# Reshaping a nanobody against an acyl carrier protein

The target was an acyl carrier protein from Oscillospiraceae. The site was a largely helical, acidic surface interspersed with nonpolar side chains.

Target sequence: MNHTETLEKLEKIFHDYKDDLKPGELKPETTFEELDFDSLDVVDLMMACEDEFGVQIPEDAELKTVQDLLNLIEKTEA

Starting binder, a 118-residue nanobody: QVQLVESGGGLVQPGGSLRLSCAASGFSISGYAMNWYRQVPGQGLEWVTSIYLRGFARYADSVKGRFTVSRDNPKSTVSLQMNSLKPEDTGVYYCMAYLLGYPENGHWGQGTQVTVSS

Predicted complex (target, then binder):
């Protein structure tokens, strides 16, 4: 899966999770804190990404931004 | 002993509804992603829906708008409400549970048969 395709799918997952997310509001540098996400929100998003991309995300991963999650997905994709 | 048991399958006419249940024993589902898969005759195993810890649910395009998944952590159960059923929904429906970081090491039920036919 190429970078553009991965980003498109990731953006869709975030929009499905947060239905008031505006087009263009999600950027690589966007923090989960900015989105008002708590640790359970992040776990739900991580699990959704495991399912969508067929990857394993470590339970102890320290993710702060959208880019952090994207990097992790692309690093662990087979 | 860890176990998942599906129930609620049966024979139903097109356009009908069924409600599947998945009961867990030997563990708490509160920390698990809970999933429904189906085995359709002549096809491989197909993902249907997932519901995560806080209740975020995702659906396959083929069932979106017709199926609703829910979880009841205190009762250790997950339900799948299936409406507007079509013959192509026929298959064996499996419940599956996994922990973050271990999506390949989940617990699986034995399945419940759903048949949608005139």
């Amino acid at each position: 899966m190429n970078h553009t395709e991965t980003l498109e799918k990731l953006e869709k997952i975030f929009h499905d999770y947060k239905d008031d997310l505006k087009p263009g509001e999600l950027k690589p540098e966007t923090t989960f804190e900015e989105l008002d996400f708590d640790s359970l929100d992040v776990v739900d998003l991580m699990m959704a990404c495991e399912d969508e991309f067929g990857v394993q995300i470590p339970e102890d991963a320290e993710l702060k931004t959208v880019q952090d999650l994207l990097n992790l997905i692309e690093k662990t994709e087979a | 002993q860890v176990q998942l048991v599906e129930s609620g399958g049966g024979l139903v006419q097109p356009g009908g509804s069924l409600r599947l249940s998945c009961a867990a024993s030997g563990f708490s589902i509160s920390g698990y992603a809970m999933n429904w898969y189906r085995q359709v005759p002549g096809q491989g195993l197909e993902w249907v829906t997932s519901i995560y810890l806080r209740g975020f649910a995702r659906y396959a395009d083929s069932v979106k708008g017709r199926f609703t998944v829910s979880r009841d952590n205190p009762k250790s159960t997950v339900s799948l409400q299936m409406n507007s059923l079509k013959p192509e929904d026929t298959g064996v429906y499996y419940c599956m549970a996994y922990l973050l970081g271990y999506p390949e090491n989940g617990h699986w039920g034995q399945g419940t048969q759903v048949t949608v036919s005139s």

All structures and outcomes here were model predictions, untested by experiment. Numbering is sequential along each chain, not by an antibody scheme.

Initially, the binder's CDR2 loop lay around target Asp44 and Ala48, while CDR3 reached from target Met47 toward Glu59. Each round altered the best design so far, the parent, and only predicted improvements were carried forward.

## Round 1: Y52R and R54F

The predicted binding call for Y52R with R54F was a large loss. In CDR2, Tyr52 had rested against target Asp44, Met47 and Ala48 and hydrogen-bonded to Asp51, while binder Arg54 formed salt bridges with target Asp38 and Asp41. The variant could not be placed reliably, and either swap might have been responsible.

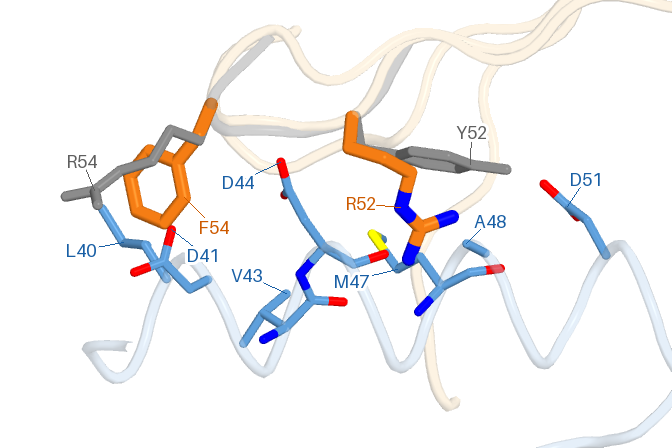
Y52R and R54F overlaid on the parent's pose near target Asp41 and Asp51, with old side chains gray, new ones orange and target residues blue. Each close-up shows one of several predicted models, with close polar atoms joined by dashes; the text counts only contacts that most of the models share.

## Round 2: L99M

The CDR3 swap L99M left predicted binding about as it was. Leucine and methionine both merely grazed target Met47, so this conservative exchange probably had little to disturb.

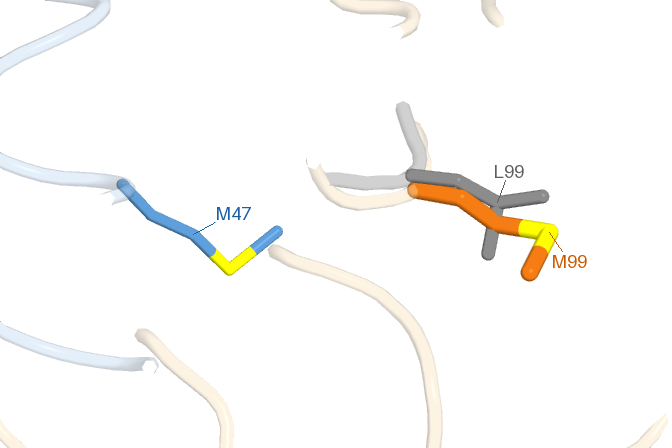
L99M beside target Met47.

## Round 3: Y52P and L99E

Computed binding strength with Y52P and L99E seemed far lower than the parent's, and no dependable pose emerged. Proline could not supply tyrosine's hydrogen bond to target Asp51, and glutamate may have been repelled by the acidic surface.

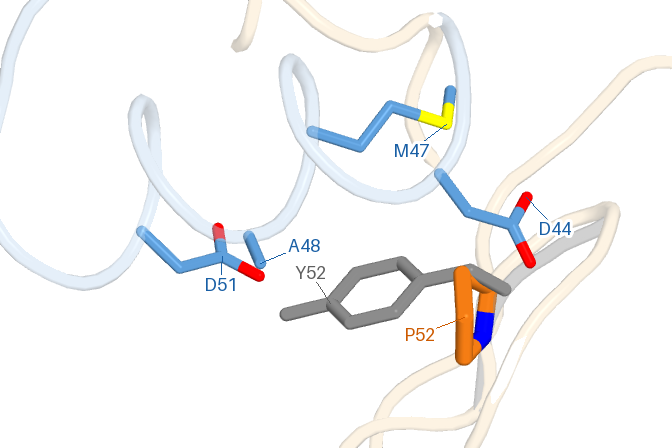
Y52P overlaid on the parent's pose near target Met47 and Asp51.

## Round 4: Y52H and R54L

The binder was altered by Y52H and R54L, and its predicted grip loosened greatly. Its placement became uncertain. Histidine may have been too short to replace Tyr52, while leucine had no charge to offer target Asp38 and Asp41.

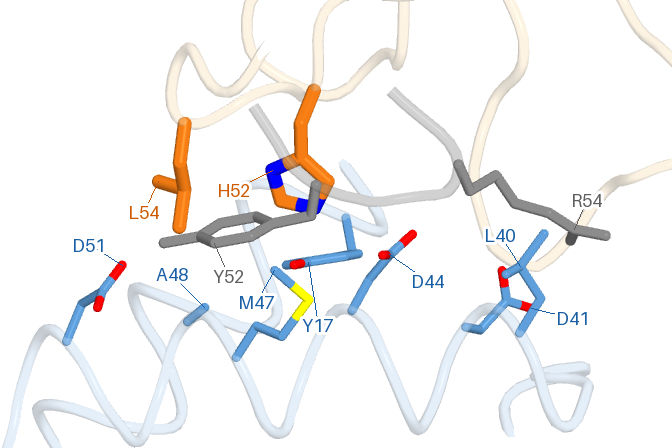
Y52H and R54L with target Asp41, Asp44 and Asp51.

## Round 5: S50G and Y52G

Versus the parent, S50G with Y52G was predicted to bind far worse. The binder sat differently, with both glycines only brushing target Met47. Since binder Ser50 had made little contact, the missing tyrosine ring was the likelier cause, though added flexibility could have contributed.

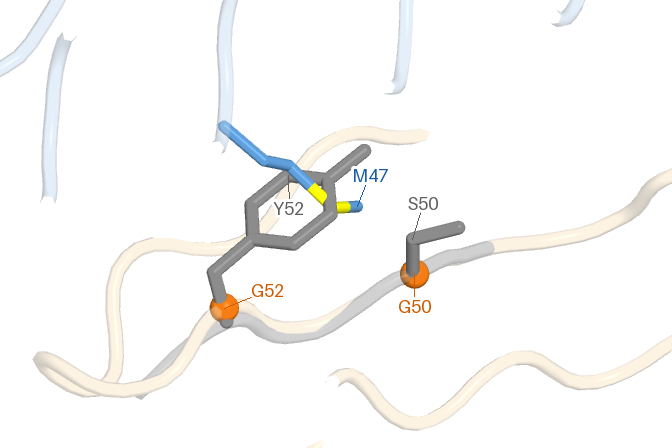
S50G and Y52G near target Met47, with the parent overlaid on the new pose.

## Round 6: P103N

Compared with the parent, P103N produced tighter predicted binding and was kept. This CDR3 proline had leaned on target Glu50 and Gln56. Asparagine, with its polar amide, instead hydrogen-bonded to target Gln56 and the Val55 backbone, which plausibly explained the gain.

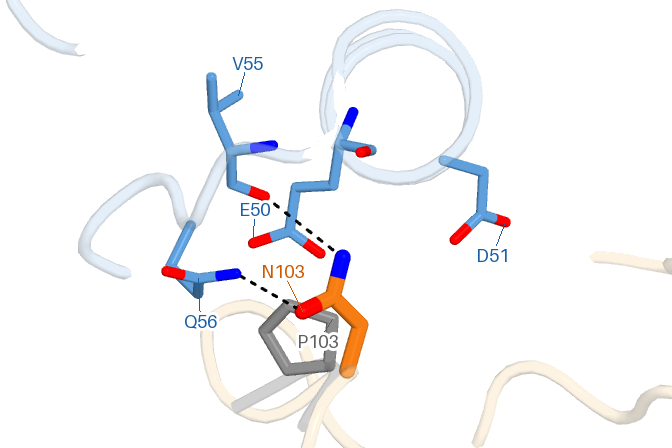
P103N with target Glu50, Val55 and Gln56.

## Round 7: A33D and Y52M

The computed call for A33D with Y52M was a heavy loss, with no trustworthy pose. Ala33 in CDR1 had nestled against target Met47, an unlikely partner for a charged aspartate. Methionine at binder position 52 stayed hydrophobic but lacked tyrosine's ring and hydroxyl.

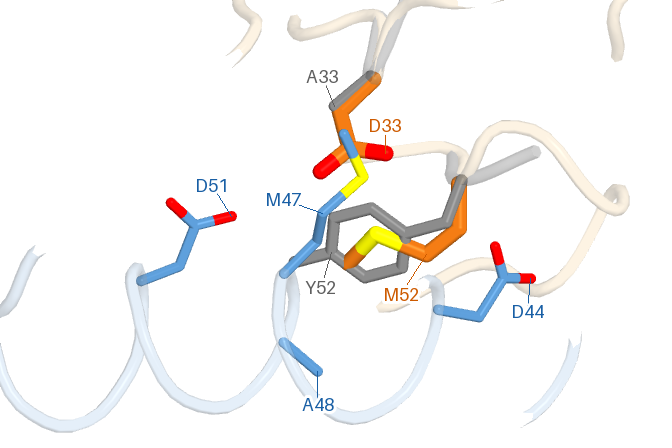
A33D and Y52M overlaid on the parent's pose near target Met47 and Asp51.

## Round 8: L99G

In CDR3, L99G sharply weakened predicted binding. Neither residue did more than skim target Met47, but neighbouring binder Leu100 lost its packing against target Met46, Glu50 and Glu59. Glycine may have made the loop too flexible, suggesting that position 99 mattered through loop shape.

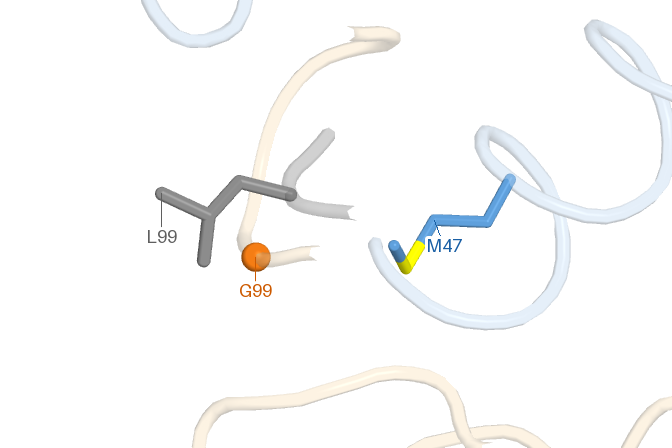
L99G beside target Met47.

## Round 9: F56Y, Y98R and L99P

Predicted binding strength with F56Y, Y98R and L99P seemed higher, and this variant became the parent. In CDR2, Tyr56 preserved phenylalanine's packing on target Asp16, Tyr17 and Ala48 and added a hydrogen bond to Asp16. In CDR3, Arg98 kept tyrosine's bond to the target Met47 backbone and formed salt bridges with Glu50 and Asp51.

Binder Pro99 still made little contact but may have stiffened the loop, while binder Asn103 lost its hydrogen bonds. No single swap could be credited.

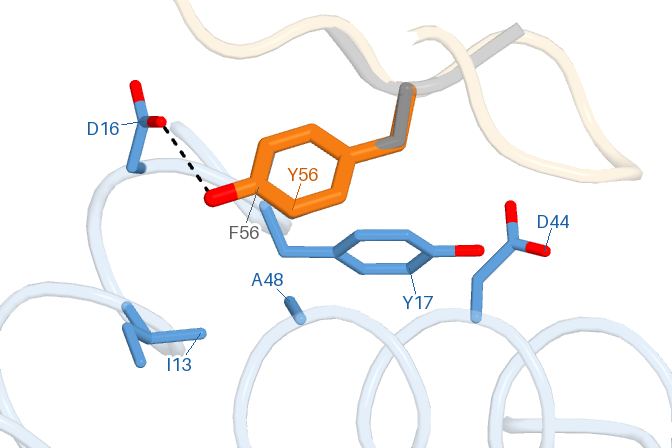
F56Y with target Asp16, Tyr17 and Ala48.

## Round 10: L53F and Y56V

The binder received L53F and Y56V, and its modelled grip slackened greatly. In CDR2, Phe53 spread across target Leu40, Val43, Asp44 and Met47, but Val56 lost tyrosine's hold on target Ala48 and its hydrogen bond to Asp16. Binder Leu100 also left target Met46 and Met47. The added packing apparently could not compensate.

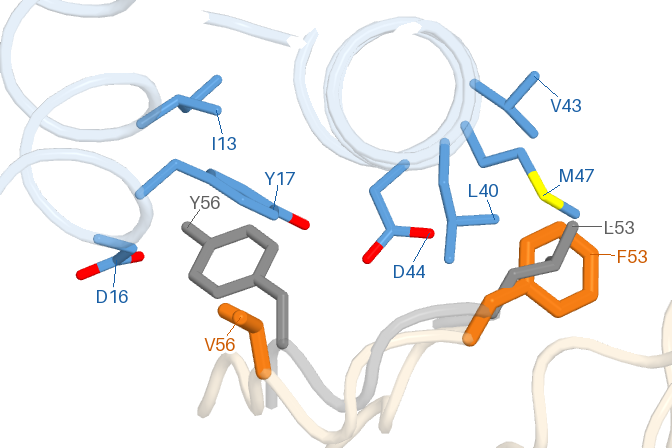
L53F and Y56V with target Asp16, Tyr17, Leu40 and Val43.

## Round 11: G55R and N103P

Versus the parent, G55R with N103P was predicted to bind better, and both were kept. In CDR2, Gly55 had scarcely reached target Asp44. Arginine formed a salt bridge with target Asp41, packed against and hydrogen-bonded to Tyr17, and bonded through its backbone to Asp44. The restored binder Pro103 leaned on target Gln56, which asparagine had by then nearly left. Arginine looked the larger contributor, but was not tried alone.

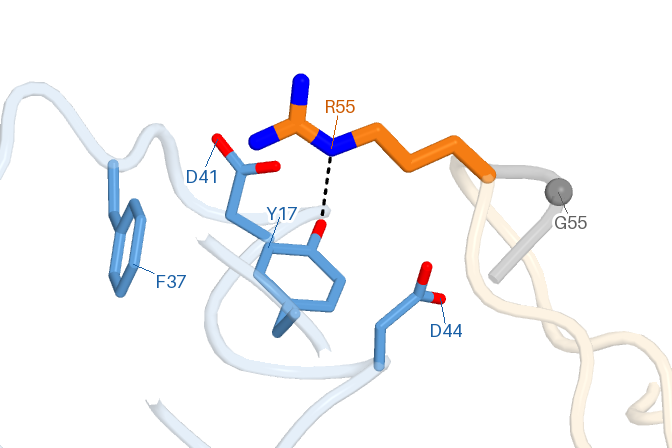
G55R with target Tyr17, Asp41 and Asp44.

## Round 12: Y52D

Compared with the parent, Y52D produced far looser predicted binding, and no reliable pose. Here position 52 changed alone. Aspartate removed the ring that had covered target Met47 and Ala48, and probably brought repulsion from Asp44 and Asp51.

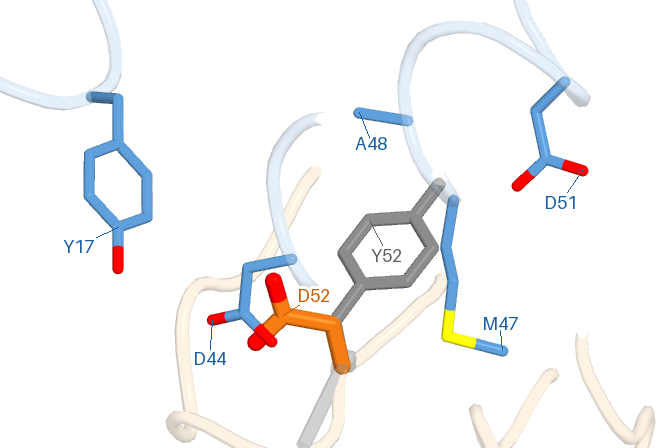
Y52D overlaid on the parent's pose near target Asp44, Met47 and Asp51.

## Round 13: Y52N

The predicted call for Y52N was a large loss, again without a settled placement. Because asparagine is neutral, repulsion alone could not explain both results. The site apparently needed tyrosine's broad ring, its reach to target Asp51, or both.

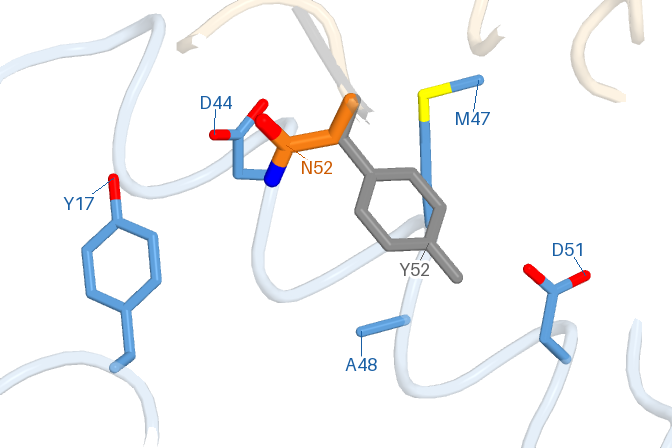
Y52N overlaid on the parent's pose near target Met47, Ala48 and Asp51.

## Round 14: R58K and R98M

R58K in CDR2 with R98M in CDR3 greatly weakened modelled binding. Arg58 had bonded to target Glu52 and the Ala48 backbone, whereas lysine paired with Asp51. Uncharged Met98 lost the bridges to target Glu50 and Asp51 and found no lasting partner. The binder shifted, and its Tyr52 came off target Asp44 and Ala48.

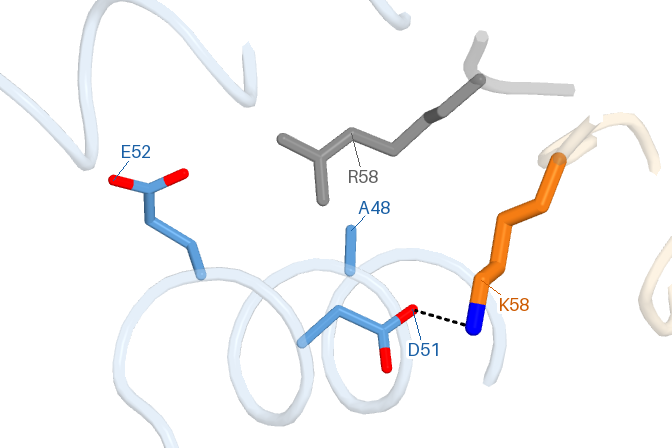
R58K with target Ala48, Asp51 and Glu52.

## Round 15: S50H and Y56F

Computed binding strength with S50H and Y56F seemed far below the parent's. Phe56 kept most of the packing but, lacking a hydroxyl, lost the hydrogen bond to target Asp16. Binder Arg55 and Arg58 lost hydrogen bonds too. His50, like serine, hardly met target Asp51, though its bulk may have disturbed CDR2.

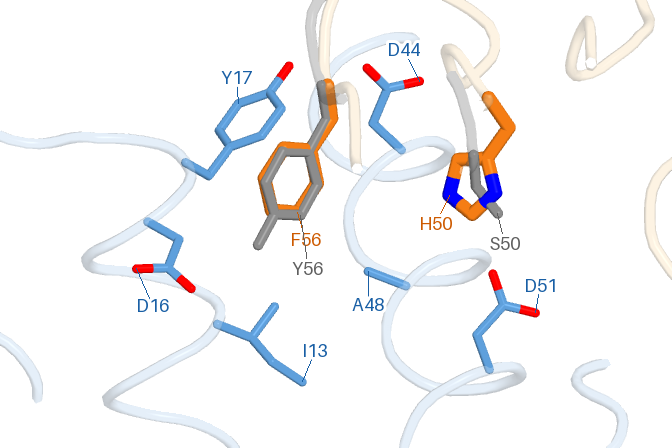
S50H and Y56F with target Asp16, Tyr17 and Asp51.

## Round 16: A33L

The binder was altered by A33L, and its predicted grip loosened sharply. Alanine had fitted against target Met47, but leucine made no stable contact. The pose shifted and binder Tyr52 lost its bond to target Asp51, suggesting there was room only for a small side chain.

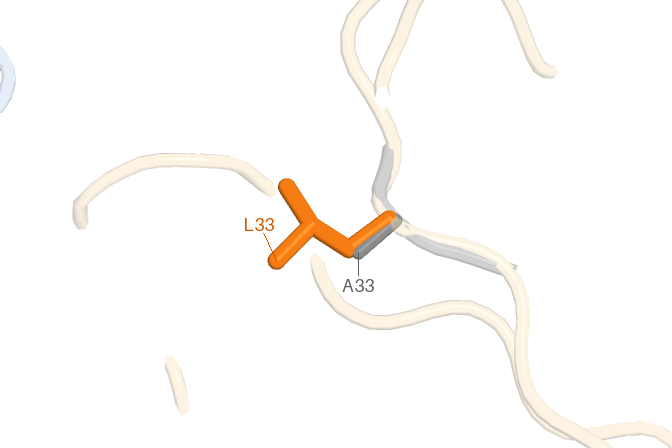
A33L, with the parent overlaid on the new pose.

## Round 17: S50N, R98I and G101N

Versus the parent, S50N, R98I and G101N together were predicted to bind worse. Neither Asn50 nor Ile98 engaged the target steadily, and Asn101 lost glycine's backbone hydrogen bond to target Glu50. The pose shifted, as it had with Met98, hinting that Arg98's salt bridges helped seat the binder.

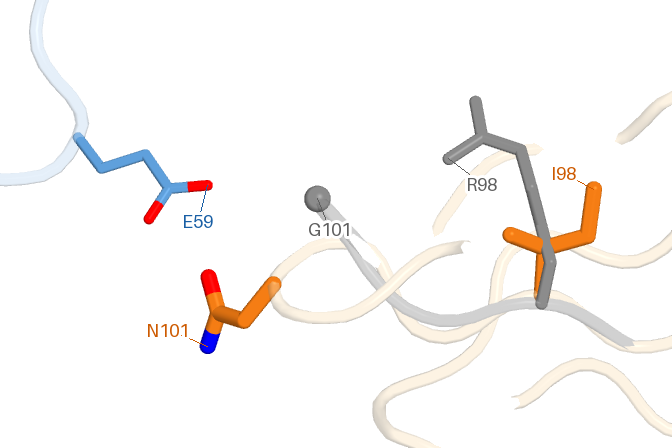
R98I and G101N near target Glu59, with the parent overlaid on the new pose.

## Round 18: R54Y

Compared with the parent, R54Y produced roughly equivalent predicted binding and was not kept. Tyrosine gave up the salt bridges to target Asp38 and Asp41 but lay against Leu40, Val43 and Asp44, retaining its backbone bond to Asp44. Binder Arg55 picked up target Asp38, probably cushioning the loss.

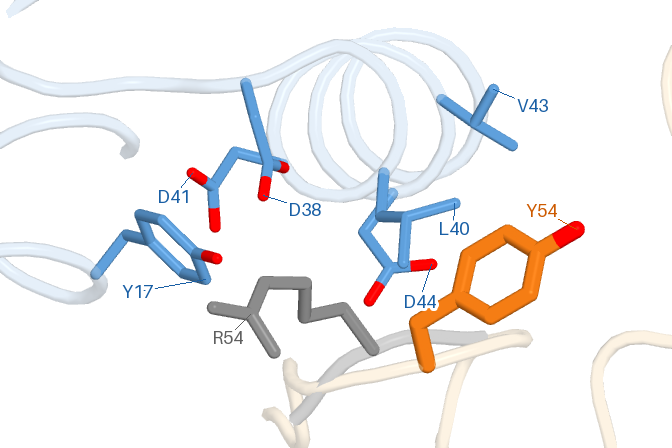
R54Y with target Asp38, Leu40, Asp41 and Val43.

## Round 19: L53R

The predicted call for L53R was essentially no change, so the parent stood. Like leucine, arginine packed against target Met47 and bonded through its backbone to Asp44. Its charge found no salt bridge, which may explain why it added nothing.

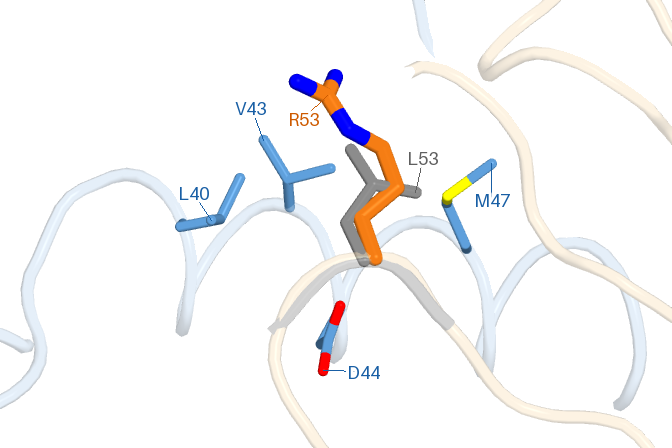
L53R with target Leu40, Asp44 and Met47.

## The final design

The best design carried G55R, F56Y, Y98R and L99P, with position 103 back at proline. It was predicted to bind far better than the start, with a confidently modelled interface.

Final sequence: QVQLVESGGGLVQPGGSLRLSCAASGFSISGYAMNWYRQVPGQGLEWVTSIYLRRYARYADSVKGRFTVSRDNPKSTVSLQMNSLKPEDTGVYYCMARPLGYPENGHWGQGTQVTVSS

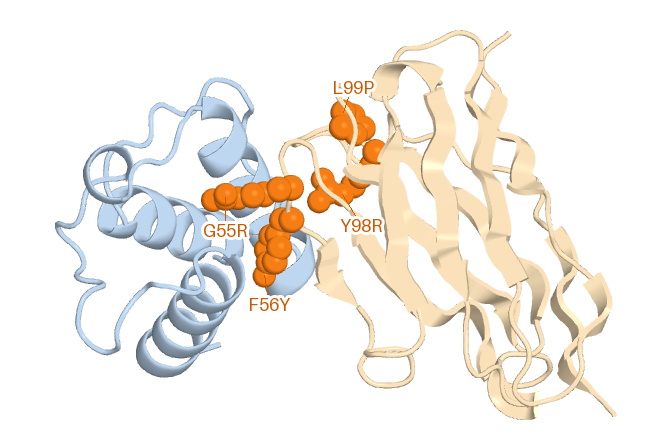
The final complex, with the target pale blue, the binder pale orange and side chains that differ from the start as orange spheres.

## What this target wants from a binder

The predictions favored tyrosine at binder position 52, covering target Met47 and bonding to Asp51, with a small alanine at binder position 33. Around this core, they favored binder Tyr56 for target Asp16, and arginines facing target carboxylates: 55 toward Asp41, 58 toward Glu52, and 98 toward Glu50 and Asp51. Those outer preferences rested on combined swaps.

Binder positions 53 and 54 tolerated arginine and tyrosine respectively, with their backbone bonds to target Asp44 intact. In CDR3, the favored design retained nonpolar Leu100 and the backbone bond from Gly101. The predictions argued against replacing Tyr52, enlarging Ala33, putting glycine at 99, or bringing acidic side chains to this already acidic surface.